# A nanobody against the MHD domain of SGIP1

The starting design is a 114-residue nanobody that lies against several strands and nearby loops of its target, the MHD domain of SH3-containing GRB2-like protein 3-interacting protein 1 from Pongo abelii. All structures and binding changes here are computed predictions, not observations.

Target: TLPVAAAFTETVNAYFKGADPSKCIVKITGEMVLSFPAGITRHFANNPSPAALTFRVINFSRLEHVLPNPQLLCCDNTQNDANTKEFWVNMPNLMTHLKKVSEQKPQATYYNVDMLKYQVSAQGIQSTPLNLAVNWRCEPSSTDLRIDYKYNTDAMTTAVALNNVQFLVPIDGGVTKLQAVLPPAVRNAEQQRILWKIPDISQKSENGGVGSLLARFQLSEGPSKPSPLVVQFTSEGSTLSGCDIELVGAGYRFSLIKKRFAAGKYLAD

Starting design: DVQLQESGGGLVQAGGSLRLSCAASGSNLNFEIRGWWRQAPGKEREFVARILPSGSTKLADSVKGRFTISIDSAENTLALQMNRLKPEDTAVYYCFAADYWLYWGQGTQVTVSS

Here is the predicted structure of the unmutated complex.
Amino acid sequence: TLPVAAAFTETVNAYFKGADPSKCIVKITGEMVLSFPAGITRHFANNPSPAALTFRVINFSRLEHVLPNPQLLCCDNTQNDANTKEFWVNMPNLMTHLKKVSEQKPQATYYNVDMLKYQVSAQGIQSTPLNLAVNWRCEPSSTDLRIDYKYNTDAMTTAVALNNVQFLVPIDGGVTKLQAVLPPAVRNAEQQRILWKIPDISQKSENGGVGSLLARFQLSEGPSKPSPLVVQFTSEGSTLSGCDIELVGAGYRFSLIKKRFAAGKYLAD
Amino acid sequence: DVQLQESGGGLVQAGGSLRLSCAASGSNLNFEIRGWWRQAPGKEREFVARILPSGSTKLADSVKGRFTISIDSAENTLALQMNRLKPEDTAVYYCFAADYWLYWGQGTQVTVSS
């Protein structure tokens, strides 16, 4: 059997308005990619009628606006199960594509081929892996900022850590002194912003991944007009969709199924 | 509004000890977190220690093993016990507390002579 790898990569975009969870806006997008070992091109050259590559996407019901690769994927119109969807690959088109890519990248050890793009149904703040609430107190000579965060396993298929979490906060109003941050943050006075870095947030974190970031700024040209802060993180080993994949029929095997998600446009104000 | 007042600073020889205290007054004294920062001349403020209502503490690496943060439950005052002081501990020490927003004291000078 020929090895194939699959990867699900999802992006969570969110906007949190103040401390009102009912105003949280969430959009989750994803893609599924198949990866073929570079030796696959020699195999196809030696076997011009290869077995069809057919796969089933599992836990399909949460996917919306699914866009199969129009050059490569076909669907079985007789499928009636809302929670699974079967696809097969146009093998002549795949073989042509892989031959072309192998000539452009002769030193590659594998080739990635985009198969599906999709959106994932979301239910506001329940669907965000890191819940945020923000409050500002803006006065002529000072501004106070409080960011509350909560790690949310209910948004994830499998509980995994959020890695390299960063909170980037732009501050206007002529900051003359950063009076306090708790925990400590990195200040960039030239760009008038501060950055909090948290290596990992998970249930193993202090207080189960629930925490607060507090800052006070002294201003010469206040009051501040708060801008949205930006949060970044990545995570490995889980999806927000619950999607998975299995092969149908013979000829192929999955050597790896990789799952990951990351923050995209992840804002609060 | 909350007012914080530090006391207990002063001059001490290297190797000595000091105990700082922070009293709070105001309308709401139920704090989510309390602690200490310090600022040496010409330097940015540096985190020293904090304590949570649970009793959980965190100290900066530079002071671990030498400083202890505590709350006197009878007086509801924050304390910082500073032992084996070094000249590099010379700074103005500020207490802080948060009941939702941060509050700061005016600071107390600690000077450690060699």

Numbering is sequential along each chain, without an antibody scheme. The binder's Tyr100 and Trp101, in CDR3, rest on the target strands carrying Asn135 and Arg146. Leu102 and several framework aromatics cover the target's stretch from Gln179 to Pro184. The binder's Glu32 and Arg50 form salt bridges with target Arg146 and Glu206, respectively.

Each round changes the baseline, meaning the best design so far.

## The CDR3 aromatics

Round 1 makes the substitution Tyr100→Glu. The tyrosine packs against target Asn135 and Arg146, hydrogen bonding to the first and, through a backbone bond, to the second. Predicted affinity is diminished versus the baseline. The variant has no reliable placement, which suggests that a negative charge near Arg146 cannot replace the ring.

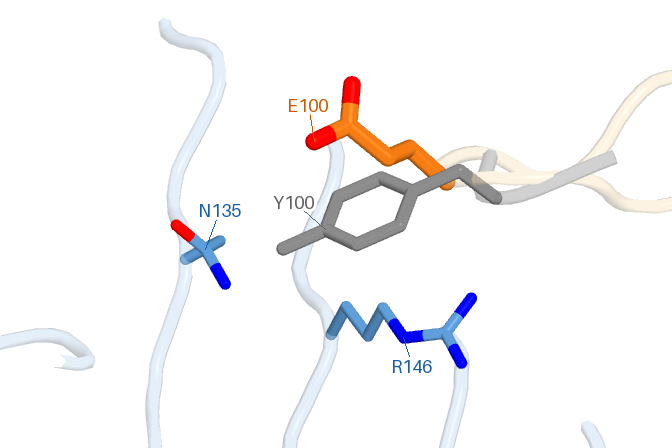
Tyr100→Glu beside target Asn135 and Arg146, with the old side chain gray, the new one orange and target residues blue. Each close-up shows one of several predicted models, with close polar atoms joined by dashes; the discussion ignores those that don't recur across predictions.

Round 2 combines Phe96→Trp, Tyr100→Gln and Trp101→Val. Phe96 touches target Leu182, while Trp101, next to the tyrosine, spans target Asn135, Trp136, Arg137, Asp144 and Leu145. Relative to the baseline, predicted affinity is greatly lowered. The binding geometry becomes uncertain. Losing two neighbouring rings is a plausible cause, though the substitutions cannot be judged separately.

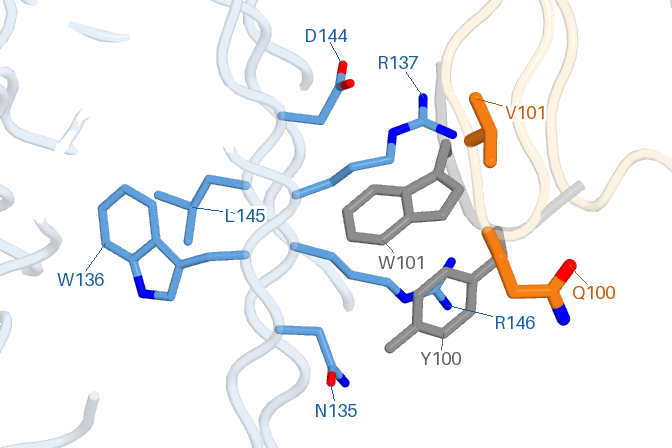
Trp101→Val and Tyr100→Gln, overlaid on the earlier design's pose, near target Asn135 to Arg137 and Asp144 to Arg146.

## CDR1, CDR2 and the surface around target Leu182

Round 3 tries Ile33→Leu in CDR1, where isoleucine rests on target Leu182. This variant is predicted to bind more tightly and becomes the baseline. Leucine keeps the contact, while binder Trp37 gains target Ala180 and binder Phe96 shifts from Leu182 to Val181. The different branching may help these neighbours settle.

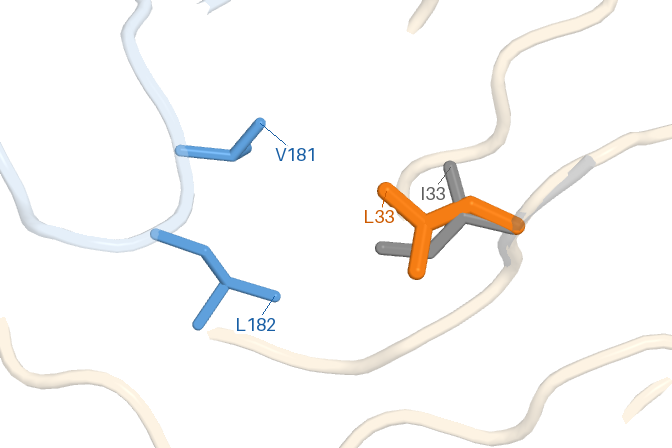
Ile33→Leu beside target Val181 and Leu182.

Round 4 considers Arg50→Ser in CDR2, replacing a residue that pairs with target Glu206 and leans on Leu182. In the model, this tends to worsen binding. Serine makes no lasting contact, probably because it lacks both reach and charge. Binder Lys58 picks up Glu206, apparently without making up the loss.

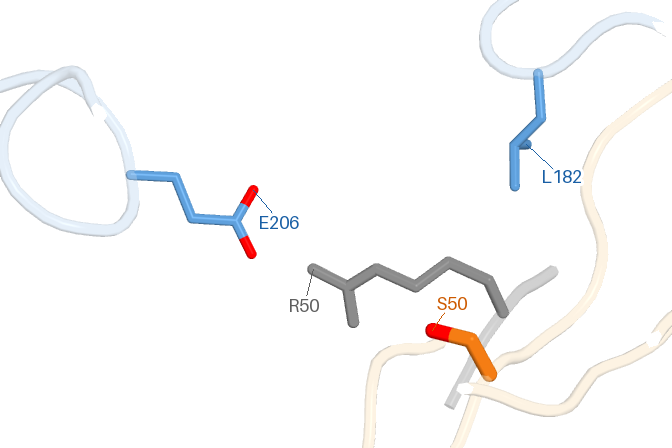
Arg50→Ser with target Leu182 and Glu206.

Round 5 brings Leu52→Arg, Tyr100→Gly and Leu102→Met. Leu52 only grazes target Glu206, Tyr100 holds Asn135 and Arg146, and Leu102 contacts Gln179, Val181 and Leu214. The thing to know is that this set greatly weakens the predicted interaction. No dependable pose emerges. Given round 1, losing the tyrosine is the natural suspect, but it is not isolated here.

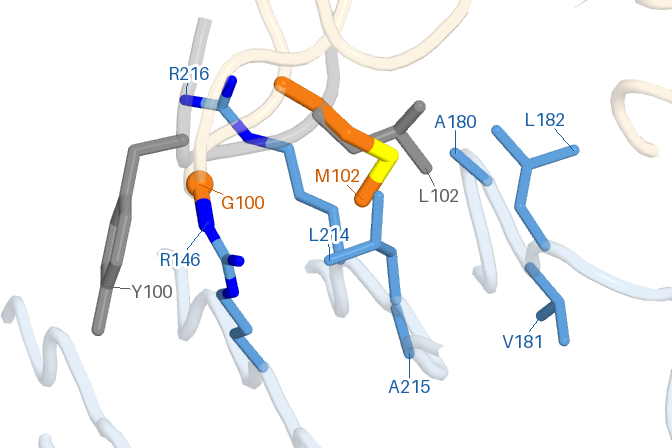
Leu102→Met and Tyr100→Gly near target Arg146, Ala180 to Leu182 and Leu214 to Arg216.

Round 6 joins Leu52→Arg with Ala98→Val and Leu102→Ile. Both leucines start as in round 5, and Ala98 hardly reaches target Leu214. The result is a stronger predicted binder, and all three substitutions are carried forward. Arg52 forms a salt bridge with target Glu206, Val98 packs against Leu214, and Ile102 lies on Ala180 and Leu182. Binder Trp104 also gains target Arg216. Charge pairing and fuller nonpolar packing may both help, so the credit belongs to the set.

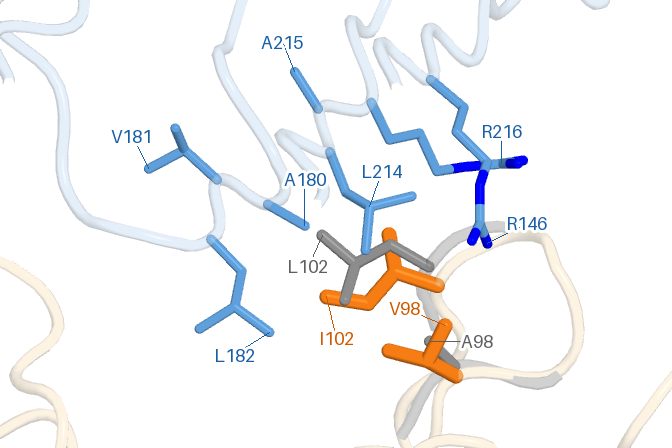
Leu102→Ile and Ala98→Val near target Arg146, Ala180 to Leu182 and Leu214 to Arg216.

## Around target Arg146 and Glu206

Round 7 makes Ser56→Asp, Tyr100→Leu and Trp101→Met. Ser56 brushes target Glu206, and the two rings cover the Asn135 and Arg146 strands. Predicted affinity is sharply diminished, and the model cannot place the binder with confidence. Aliphatic side chains may be poor stand-ins for flat rings, and aspartate could also repel Glu206.

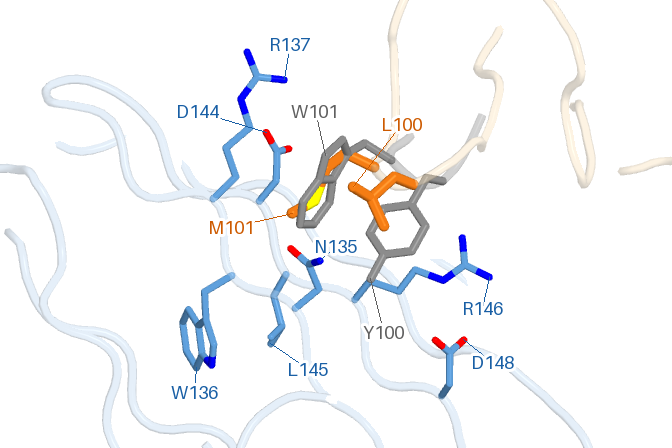
Trp101→Met and Tyr100→Leu near target Asn135 to Arg137, Asp144 to Arg146 and Asp148.

Round 8 considers Arg50→Ile, Trp101→Ser and Tyr103→Arg. Arg50 pairs with target Glu206, Trp101 spans its two strands, and Tyr103 skims target Arg137. Relative to the baseline, computed affinity is much lower. No trustworthy pose remains. Removing a salt bridge and a broad packing surface together could explain this.

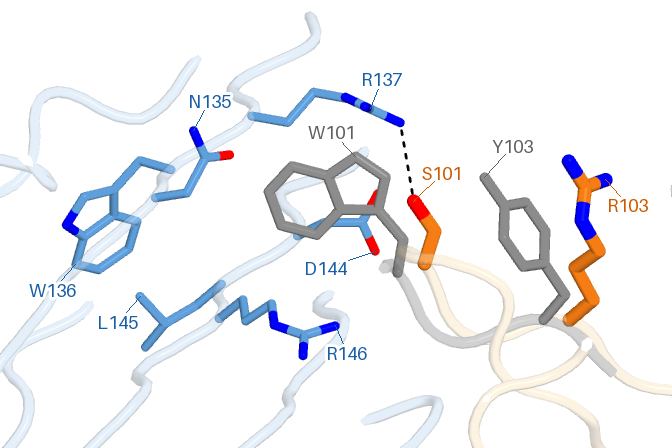
Trp101→Ser and Tyr103→Arg near target Asn135 to Arg137 and Asp144 to Arg146.

Round 9 tests Tyr100→Arg alone, at the contact with target Asn135 and Arg146. This variant is expected to bind less tightly than the baseline. Arginine keeps the hydrogen bonds to both residues but loses the packing. Since glutamate also fares worse here, the ring itself probably matters.

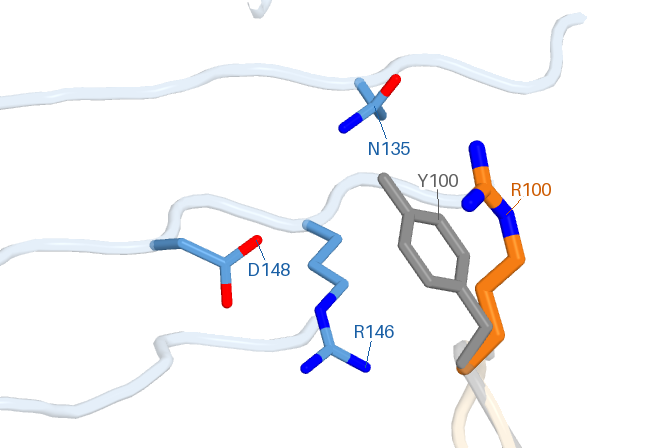
Tyr100→Arg with target Asn135, Arg146 and Asp148.

Round 10 combines Arg50→Lys, Arg52→Tyr and Trp101→Leu. Both arginines pair with target Glu206, and the tryptophan lies across the Asn135 and Arg146 strands. In the model, this combination worsens binding greatly and leaves the pose unresolved. The loss of the large ring, the charge at 52, or both may be responsible.

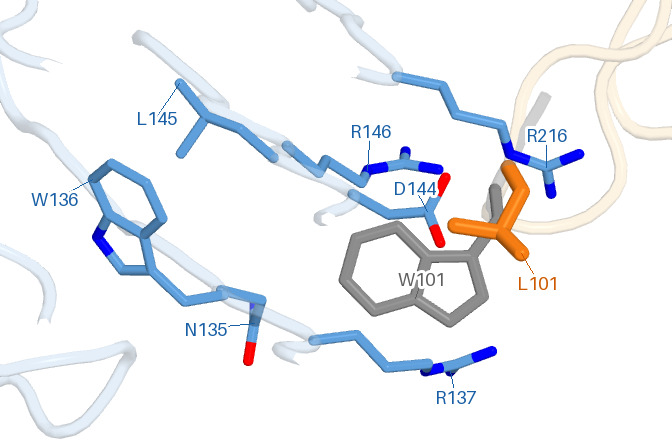
Trp101→Leu near target Asn135 to Arg137, Asp144 to Arg146 and Arg216.

Round 11 isolates Arg50→Lys at the salt bridge with target Glu206. This substitution leaves the predicted interaction about as it was, and the baseline stands. Lysine keeps the bridge, while binder Lys58 replaces Arg52 as another partner for Glu206. Together with round 4, this suggests that position 50 needs a long, positive side chain, and either kind serves.

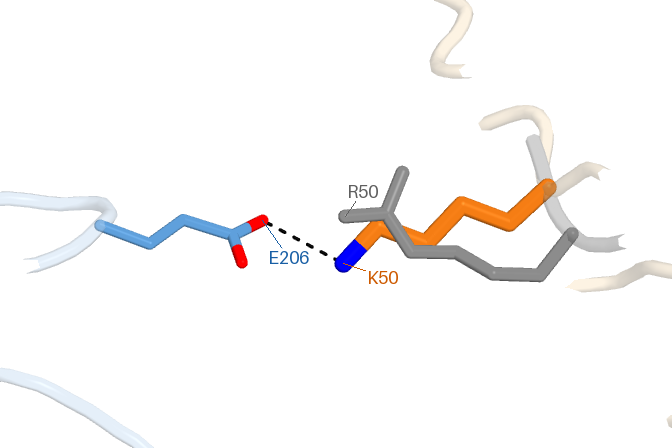
Arg50→Lys beside target Glu206.

Round 12 makes Glu32→Asp, shortening the CDR1 residue that pairs with target Arg146. The result is a weaker predicted binder than the baseline. Aspartate holds no stable contact. It has the same charge but one carbon fewer, so it probably falls short of the arginine.

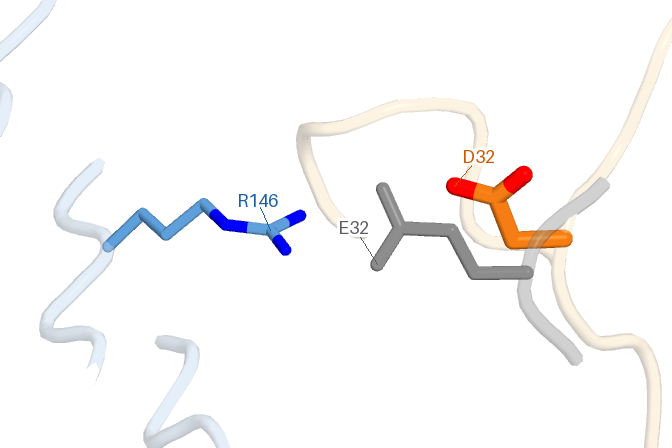
Glu32→Asp beside target Arg146.

Round 13 tries Trp101→Tyr, where the tryptophan covers target Asn135 to Arg137 and Asp144 to Arg146. Predicted affinity is diminished versus the baseline. Tyrosine retains the rest of this patch but loses Asn135 and Trp136, so a single ring seems too small to cover it.

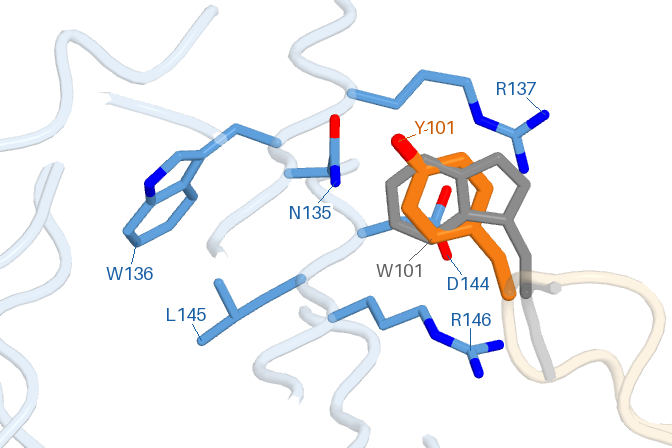
Trp101→Tyr against target Asn135 to Arg137 and Asp144 to Arg146.

## The nonpolar patch and the CDR2 edge

Round 14 considers Leu33→Phe. In the current baseline, Leu33 makes only glancing contact with target Leu182. Predicted affinity is lowered. Phenylalanine does pack against Leu182, so the contacts do not explain the loss.

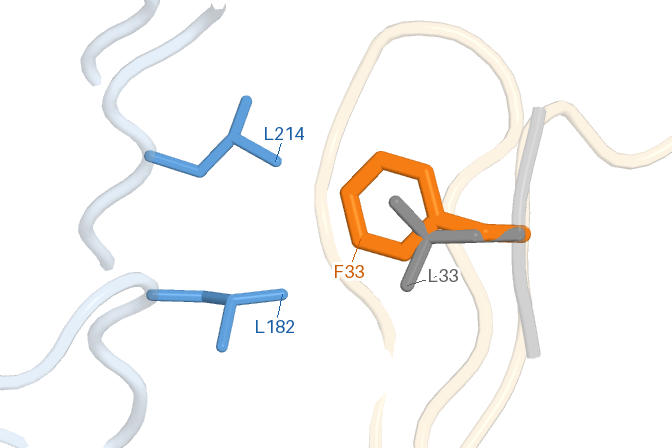
Leu33→Phe near target Leu182 and Leu214.

Round 15 makes Ile102→Met, where isoleucine sits on target Ala180 and Leu182. This variant is predicted to bind more tightly and becomes the baseline. Methionine keeps those contacts and adds Val181, Leu214 and Ala215, although binder Trp101 lets go of target Trp136. A long, flexible side chain probably fills this nonpolar patch better. Met102 also appears in round 5, a reminder that a combination's result says little about each member.

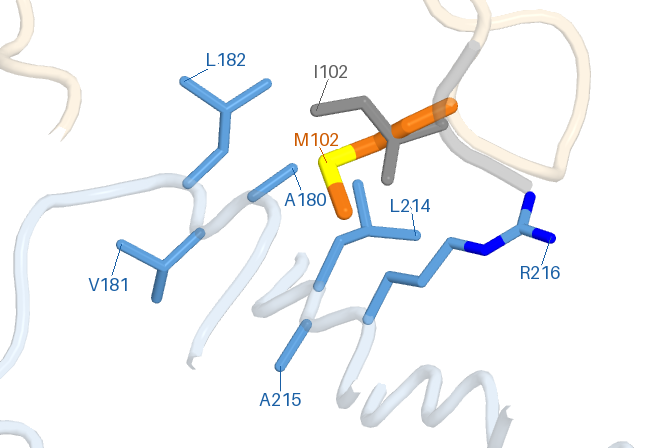
Ile102→Met among target Ala180 to Leu182 and Leu214 to Arg216.

Round 16 tries Ser56→His, where serine now hydrogen bonds to target Glu206. In the model, this tends to leave binding unchanged, so serine stays. Histidine keeps the hydrogen bond and adds packing against Glu206, with no evident benefit.

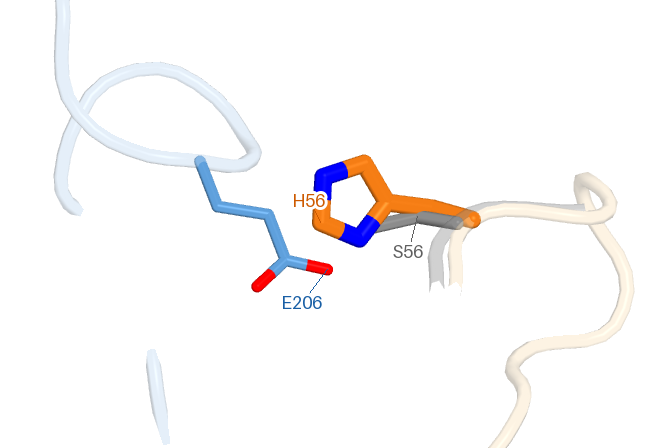
Ser56→His beside target Glu206.

## What the target wants

The best design comes from round 15 and differs from the start by Ile33→Leu, Leu52→Arg, Ala98→Val and Leu102→Met. It is predicted to bind far better than the starting design, with a confidently modelled interface.

Final design: DVQLQESGGGLVQAGGSLRLSCAASGSNLNFELRGWWRQAPGKEREFVARIRPSGSTKLADSVKGRFTISIDSAENTLALQMNRLKPEDTAVYYCFAVDYWMYWGQGTQVTVSS

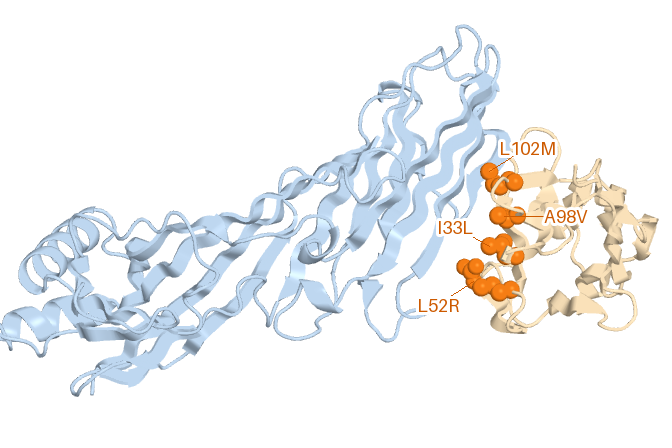
The final complex, with the target pale blue, the binder pale orange and side chains that differ from the start as orange spheres.

The predictions favor binder Tyr100 and Trp101 on the target's Asn135 and Arg146 strands, since every variant replacing either fares worse. On the nonpolar surface around target Leu182 and Leu214, they favor methionine at binder position 102 and leucine at 33, supported by the framework aromatics.

They also favor opposite charges with enough reach: binder Glu32 for target Arg146, and arginine or lysine at 50 for target Glu206. Arg52 and Val98 fit this picture, though their support comes only from a combination, and position 56 accepts serine or histidine. The changes to avoid are giving up the rings at 100 and 101, shrinking Trp101 even to tyrosine, placing short side chains at 32 or 50, and enlarging 33 to phenylalanine.